# Design review: a helical minibinder against CbiX

The site on CbiX, a cobalamin biosynthesis protein from Hahella, poses a problem of mixed chemistry. Aromatic and aliphatic side chains offer surface to bury, but among them lie histidines and backbone groups that can take hydrogen bonds, along with several acidic residues.

Target sequence: MRSQHSTHQYDHTILLAHGSRDEQWAAPFFELEKALIEKYPSVSVAFMELTSPTIEDSVKMAKTKGARQIAILPLFFATGKHLKTDVPAMLEPLRLQYDVTIDLLPPVGEQNRFRQMMMELVGSLLSEHS

Starting binder, 70 residues: GEEEEEEEERIEALLLEVLLRNLAVTIAEEERRPGGENSPAVRRLRRQARLLLARYERVRRRLRRRRARR

Predicted structure:
């Protein structure tokens, strides 16, 4: 039934970061969000702790805009304790509370599609100048 | 054109920067685990951080050169 070619038709994608007590730490995440929204308007950044917006804040905002199928893309290089345990535990009550599908995707460092997207970005630069 | 190229390079630099910031937190967390200092996992993460940093610096140099031409 499930196909590897089925489009992942997410209504919203949350780019997930750890968070920090350092106020300046988060700035480039918001700059990235701002840059991406020009092409991908259903994208937001969220933090696990210490920094707003939280995962819940972003899920609530996405639901308010009509999203029903939400992806979480961790901006992490590899799977660790947070992605194996902490984040899944945070997501379960949000699925019930907001009546949404939330898929926790593999972290960016483990995703072939993200690597391909990075290559496409670089490639389009090169082909525009070749 | 050049405006699109600069924006794409800026986005690449931002992506590399956010990945490096999250990786630094992950390394610190792994270092604090029992037996974590210099563990195989921490050594792998540090190597990945060095590779990402090298790429980040190359992208930043390209951005600086492009901006100097403007």
């Amino acid at each position: 039934m499930r196909s590897q070619h089925s489009t992942h038709q997410y209504d919203h994608t949350i780019l997930l970061a750890h968070g920090s007590r350092d106020e300046q730490w988060a700035a480039p995440f918001f700059e990235l969000e701002k840059a991406l929204i020009e092409k991908y308007p259903s994208v937001s950044v969220a933090f696990m702790e210490l920094t707003s917006p939280t995962i819940e804040d972003s899920v609530k905002m996405a639901k308010t805009k009509g999203a029903r199928q939400i992806a979480i893309l961790p901006l992490f290089f590899a799977t660790g304790k947070h992605l194996k345990t902490d984040v899944p535990a945070m997501l379960e009550p949000l699925r019930l509370q907001y009546d949404v599908t939330i898929d926790l995707l593999p972290p960016v460092g483990e995703q072939n599609r993200f690597r391909q997207m990075m290559m496409e970005l670089v490639g389009s630069l090169l082909s525009e100048h070749s | 054109g050049e405006e699109e190229e600069e924006e794409e390079e800026r986005i690449e630099a931002l992506l590399l920067e956010v990945l490096l910031r999250n990786l630094a937190v992950t390394i610190a967390e792994e270092e604090r685990r029992p037996g974590g200092e210099n563990s195989p996992a921490v050594r792998r993460l540090r190597r990945q951080a060095r590779l990402l940093l090298a790429r980040y610096e190359r992208v930043r140099r390209r951005l600086r050169r492009r901006r100097a031409r403007r």

All structures and binding outcomes here are computed, and none has been tested experimentally. The binder's first helix supplies most of the starting contacts, while its second touches target Phe77. Each round modifies the incumbent, the best design so far, and is judged against it.

## Round 1: R10Y

Carrying R10Y, the modelled complex appears about as stable as the incumbent. Binder Arg10 only grazes target Ala35, and tyrosine brushes Ala35 and Glu31, probably burying too little to matter. Arginine stays.

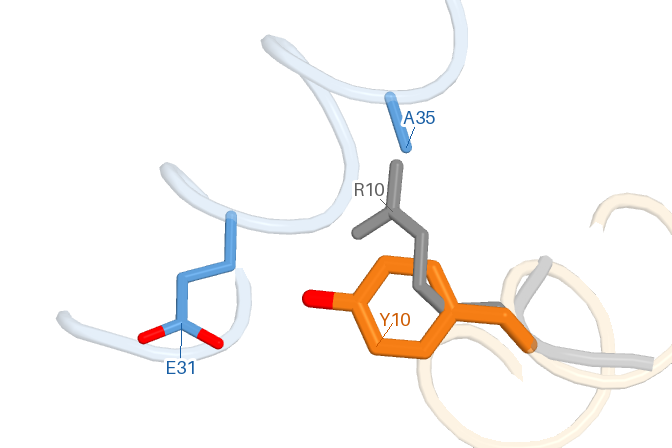
R10Y near target Glu31 and Ala35, with the old side chain gray, the new one orange and target residues blue. Here and below, any dashes link polar atoms that lie close in one sampled model; the text goes by what most predictions agree on, which may be fewer bonds.

## Round 2: E4K/L19E/R33Q

Under E4K/L19E/R33Q, predicted affinity moves sharply downward, and the binder cannot be placed reliably. Binder Glu4 and Arg33 have no persistent contacts, whereas Leu19 rests on target Leu75 and Val108. A carboxylate in that hydrophobic patch is the likeliest cause, though it is not tested alone. The set is dropped.

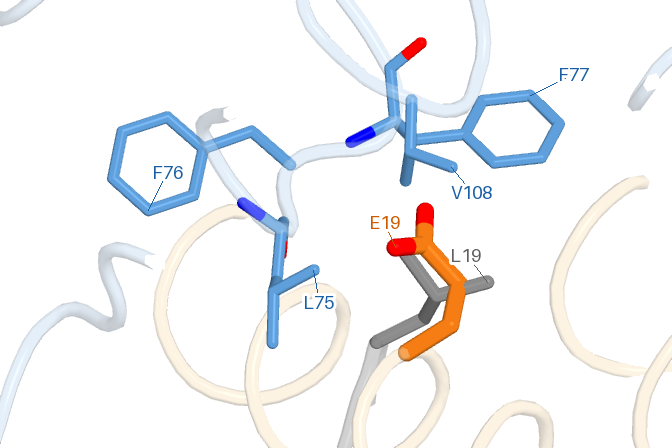
L19E with target Leu75, Phe76, Phe77 and Val108.

## Round 3: E12I/V18I

The model predicts severely impaired binding for E12I/V18I. Binder Ile12 finds target Met117, where glutamate had no lasting partner. Binder Ile18 keeps valine's contacts with target Pro28, Phe29 and Leu75 and adds Leu32. These gains do not explain the decline, and the pair is discarded.

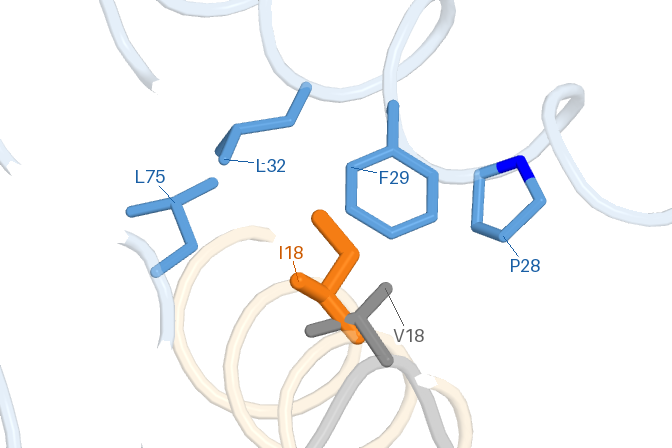
V18I with target Pro28, Phe29, Leu32 and Leu75.

## Round 4: R21I/N22M/Q48F

In silico, the R21I/N22M/Q48F variant's affinity is on par with the incumbent's. Binder positions 21 and 22 lose their hydrogen bonds to the target backbone, and the pose shifts. Binder Ile21 still covers target Trp25, Pro28 and Phe29, Met22 lies against target Leu75, Phe76 and Phe77, and Phe48 reaches target Met118 and Val122. New packing may offset the lost bonds, but the incumbent stands.

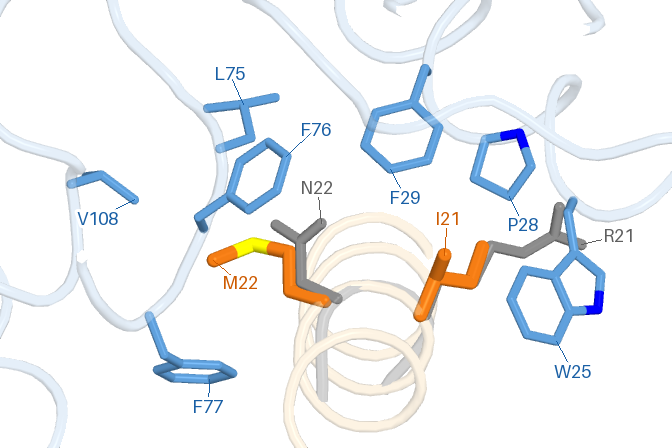
N22M and R21I with target Trp25, Pro28, Phe29, Leu75, Phe76, Phe77 and Val108.

## Round 5: E5I

With E5I present, predicted binding appears unaffected. Neither side chain at this first-helix position engages the target, so the added hydrophobicity has no partner. Glutamate remains.

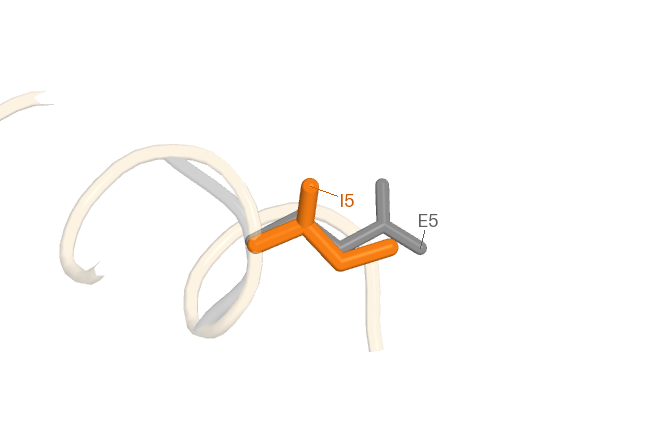
E5I, with no target residue close enough to draw.

## Round 6: E9Q/R33Y/Q48Y

For E9Q/R33Y/Q48Y, computed affinity holds steady. Binder positions 9 and 33 remain out of contact, and position 48 exchanges packing on target Phe77 for a glancing touch on Met118. None is adopted.

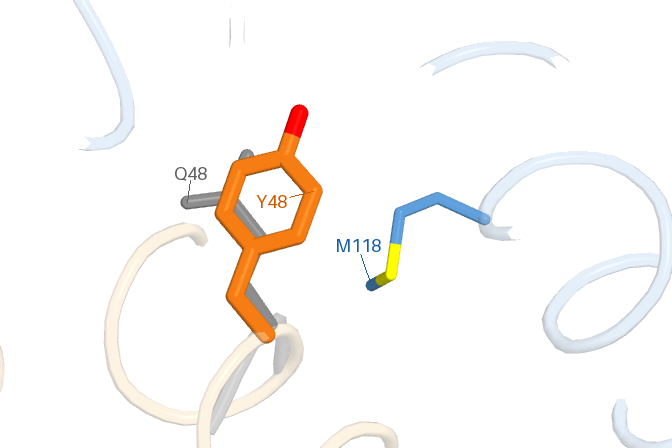
Q48Y beside target Met118.

## Round 7: R55M

Carrying R55M, the modelled complex appears more stable than the incumbent. Arg55, on the binder's second helix, has no consistent contact, but methionine settles against target Phe114, Met118 and Leu121. A flexible, uncharged side chain plausibly suits this nonpolar face better than a guanidinium group. Binder Glu12, Leu15 and Leu16 also gain packing, and the variant becomes the incumbent.

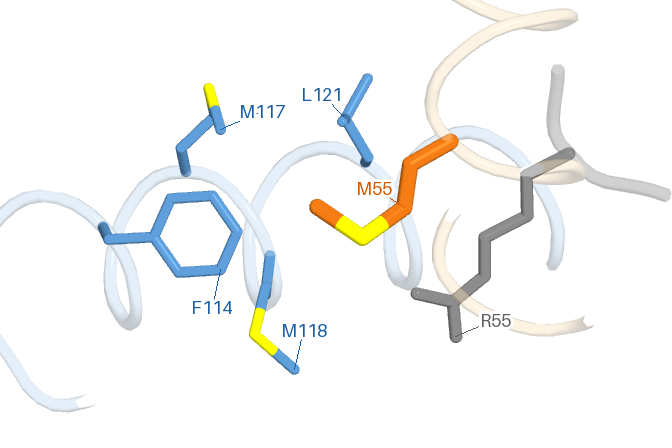
R55M with target Phe114, Met117, Met118 and Leu121.

## Round 8: L51V

Under L51V, predicted affinity does not move appreciably. Binder Leu51 packs against target Met118, which the shorter valine scarcely reaches, so this contact seems to contribute little. Leucine is retained.

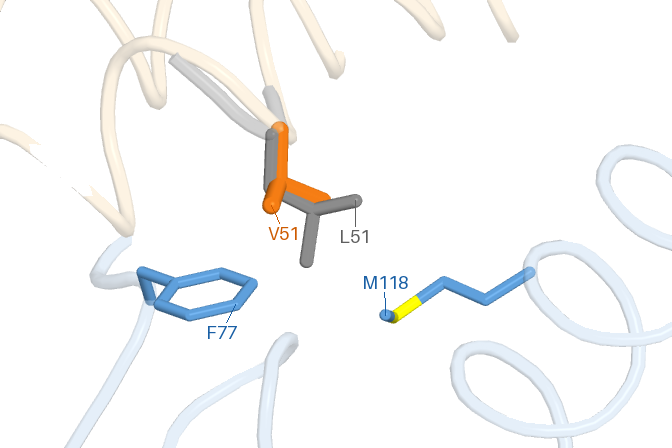
L51V with target Phe77 and Met118.

## Round 9: V18T/E29Q/R65A

The model predicts improved binding for V18T/E29Q/R65A. Binder Thr18 keeps target Pro28 and Phe29 but gives up Leu75. Binder Glu29 hydrogen-bonds to target His18 and His82 while sitting near the like charge of Glu49. Glutamine keeps the His82 bond, and binder Thr26 now bonds to target His18. Binder position 65 makes no contact either way. Relief of repulsion is a plausible explanation, but no substitution is isolated. All three go forward.

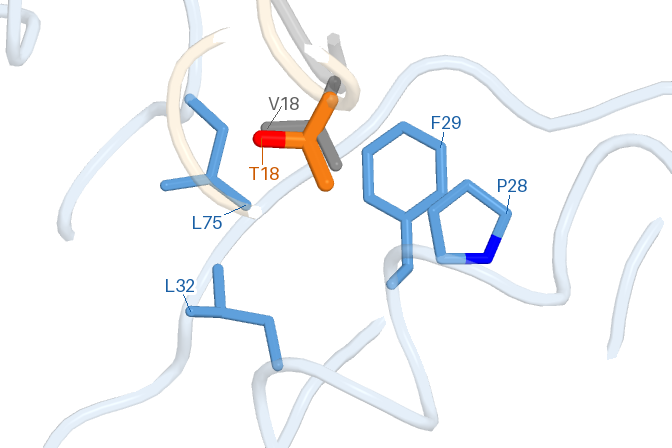
V18T with target Pro28, Phe29, Leu32 and Leu75.

## Round 10: R21A/Q48E

In silico, R21A/Q48E roughly matches the incumbent's affinity. Binder Ala21 loses arginine's contacts with target Gln24 and Pro28, yet still touches Trp25 and Phe29 and bonds to Trp25 through its own backbone. Binder Glu48 packs on target Phe77 as glutamine does. The long Arg21 side chain looks dispensable, though the incumbent is unchanged.

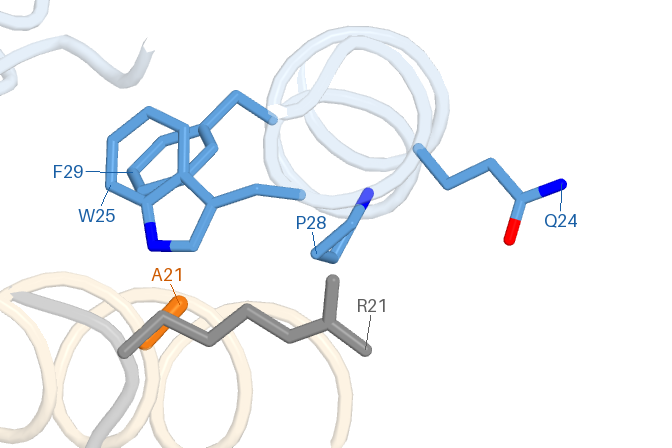
R21A with target Gln24, Trp25, Pro28 and Phe29.

## Round 11: E12Q/N22A/T26V

In the presence of E12Q/N22A/T26V, predicted binding appears greatly diminished. Binder Asn22 packs among target Ala17, His18, Phe29 and Phe76 and bonds to the backbone of His18 and Leu75. Alanine keeps only Phe76. Binder Val26 lacks the hydroxyl that bonds to target His18, while Gln12 preserves packing on target Met117. The losses at 22 and 26 are the likely cause, though their shares are unknown. The set is rejected.

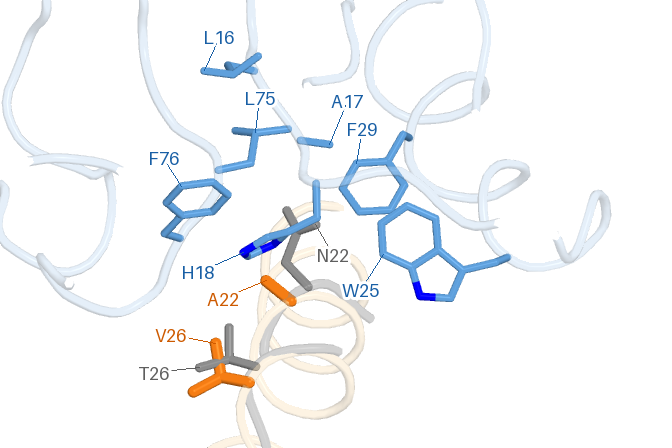
N22A and T26V with target Leu16, Ala17, His18, Trp25, Phe29, Leu75 and Phe76.

## Round 12: T18A

For T18A, computed affinity declines. Alanine keeps target Phe29 but loses Pro28, as does binder Leu14. The position seems to need more bulk than a methyl group, so threonine stays.

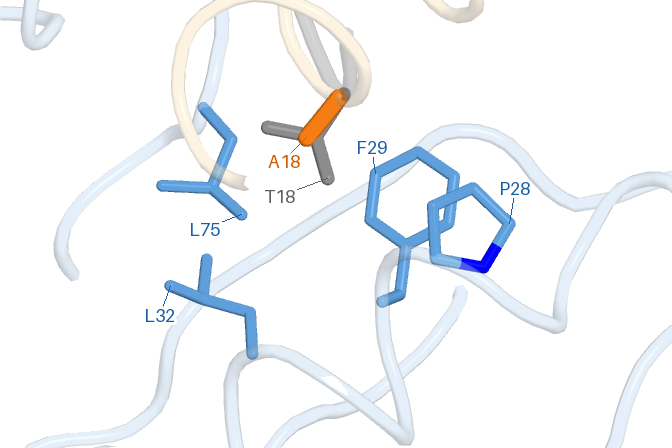
T18A with target Pro28, Phe29, Leu32 and Leu75.

## Round 13: L14M/L52F

Carrying L14M/L52F, the modelled complex appears far less stable than the incumbent. Binder Met14 keeps target Leu32 but trades Pro28 and Glu31 for Ala35. Binder Phe52 adds target Met118 to Phe77, while its second-helix neighbours Gln48, Met55 and Arg58 each lose a contact. The ring may disturb that helix's seating, but either substitution could be responsible. Both leucines remain.

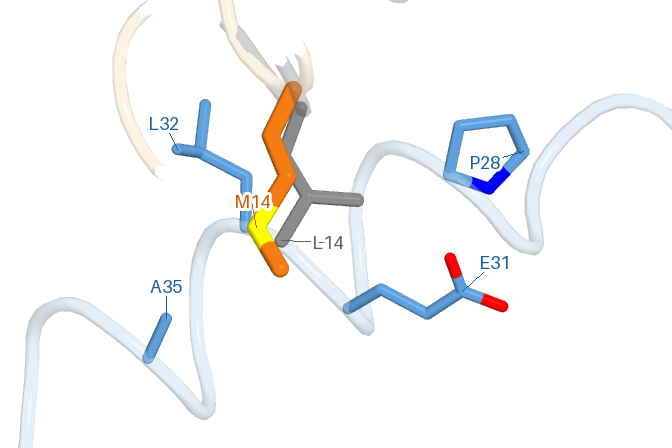
L14M with target Pro28, Glu31, Leu32 and Ala35.

## Round 14: E12Q/L19V

Under E12Q/L19V, predicted affinity moves upward. Binder Gln12 stays on target Met117, now without a charge. Binder Val19 exchanges leucine's contacts with target Leu75, Phe76, Val108 and Phe114 for Phe77. Binder Ile11, Leu15 and Leu52 gain target Leu36, Phe114 and Met118 respectively, although Met55 loses Phe114. The smaller side chain may let its neighbours settle, but credit belongs to the pair, which enters the incumbent.

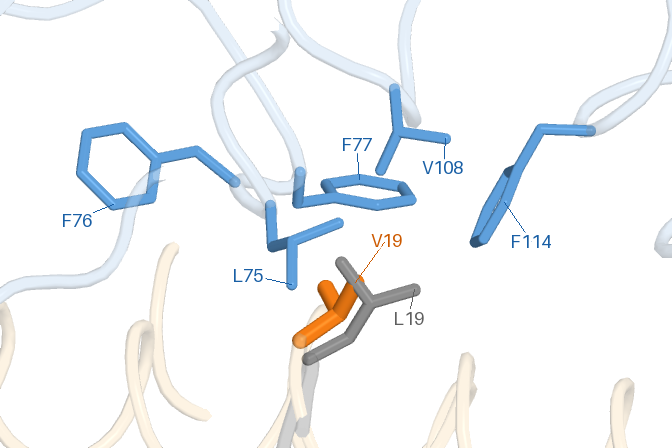
L19V with target Leu75, Phe76, Phe77, Val108 and Phe114.

## Round 15: L15K

The model predicts impaired binding for L15K. Binder Leu15 lies against target Val108 and Phe114, whereas lysine leaves both and only skims Leu32. The salt bridge from binder Arg62 to target Glu120 also disappears. A charge appears ill suited to this nonpolar patch, and leucine is kept.

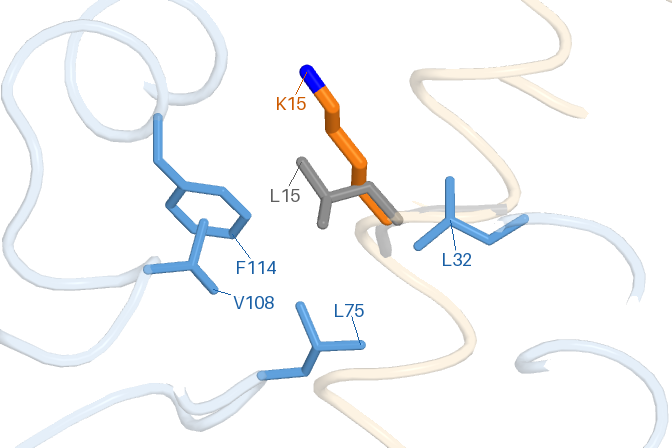
L15K with target Leu32, Leu75, Val108 and Phe114.

## Round 16: E7R/L16E/N22E

In silico, the affinity of E7R/L16E/N22E falls below the incumbent's. Binder Arg7 forms a salt bridge with target Glu38, where glutamate only grazes Ala35. Binder Glu16, however, gives up leucine's packing on target Phe114 and most of that on Met117. Binder Glu22 packs widely and bonds to target His18 but loses the Leu75 backbone bond. The cost of burying carboxylates may outweigh the new ion pair. The set is not kept.

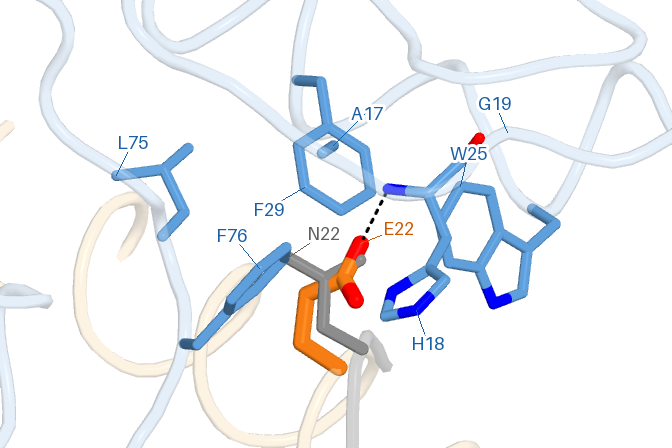
N22E with target Ala17, His18, Gly19, Trp25, Phe29, Leu75 and Phe76.

## The resulting design

The best design is that of round 14, combining E12Q/V18T/L19V/E29Q/R55M/R65A. It is predicted to bind far better than the start, with a confidently modelled interface.

Final sequence: GEEEEEEEERIQALLLETVLRNLAVTIAQEERRPGGENSPAVRRLRRQARLLLAMYERVRRRLRARRARR

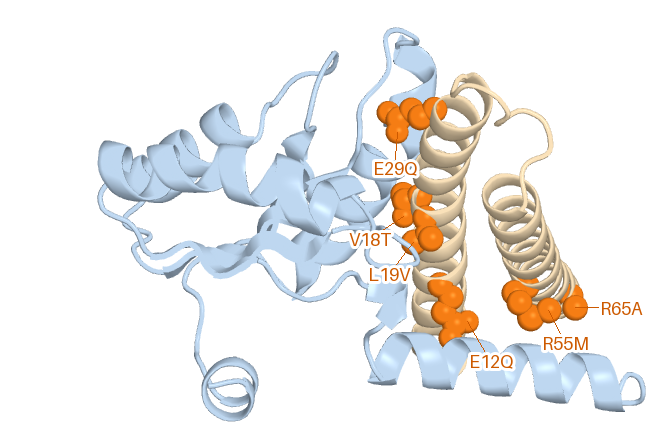
The final complex, with the target pale blue, the binder pale orange and side chains that differ from the start as orange spheres.

## What this target wants

The predictions favor nonpolar side chains against target Val108, Phe114, Met117, Met118 and Leu121. Binder Met55 and Leu15 have the clearest support, since each is tested singly, and Leu16 and Leu52 pack alongside them. Compact residues suit the middle of the first helix, with binder Thr18 on target Pro28 and Phe29 and Val19 on target Phe77. Alanine at 18 appears too small.

Around target His18 and His82, the models favor neutral hydrogen-bonding residues: binder Asn22, Thr26 and Gln29. The evidence comes from combined substitutions, and methionine at 22 is tolerated in a shifted pose. Charge finds partners at the edge, where binder Arg58 and Arg62 pair with target Glu128 and Glu120, though neither is varied. Binder positions 5, 10, 21, 48 and 51 appear permissive.

The predictions argue against lysine at binder position 15 and, less directly, against glutamate at 16, 19 or 22, stripping the polar groups from 22 and 26 together, and the pairs E12I/V18I and L14M/L52F. Additional contacts alone do not ensure better predicted binding.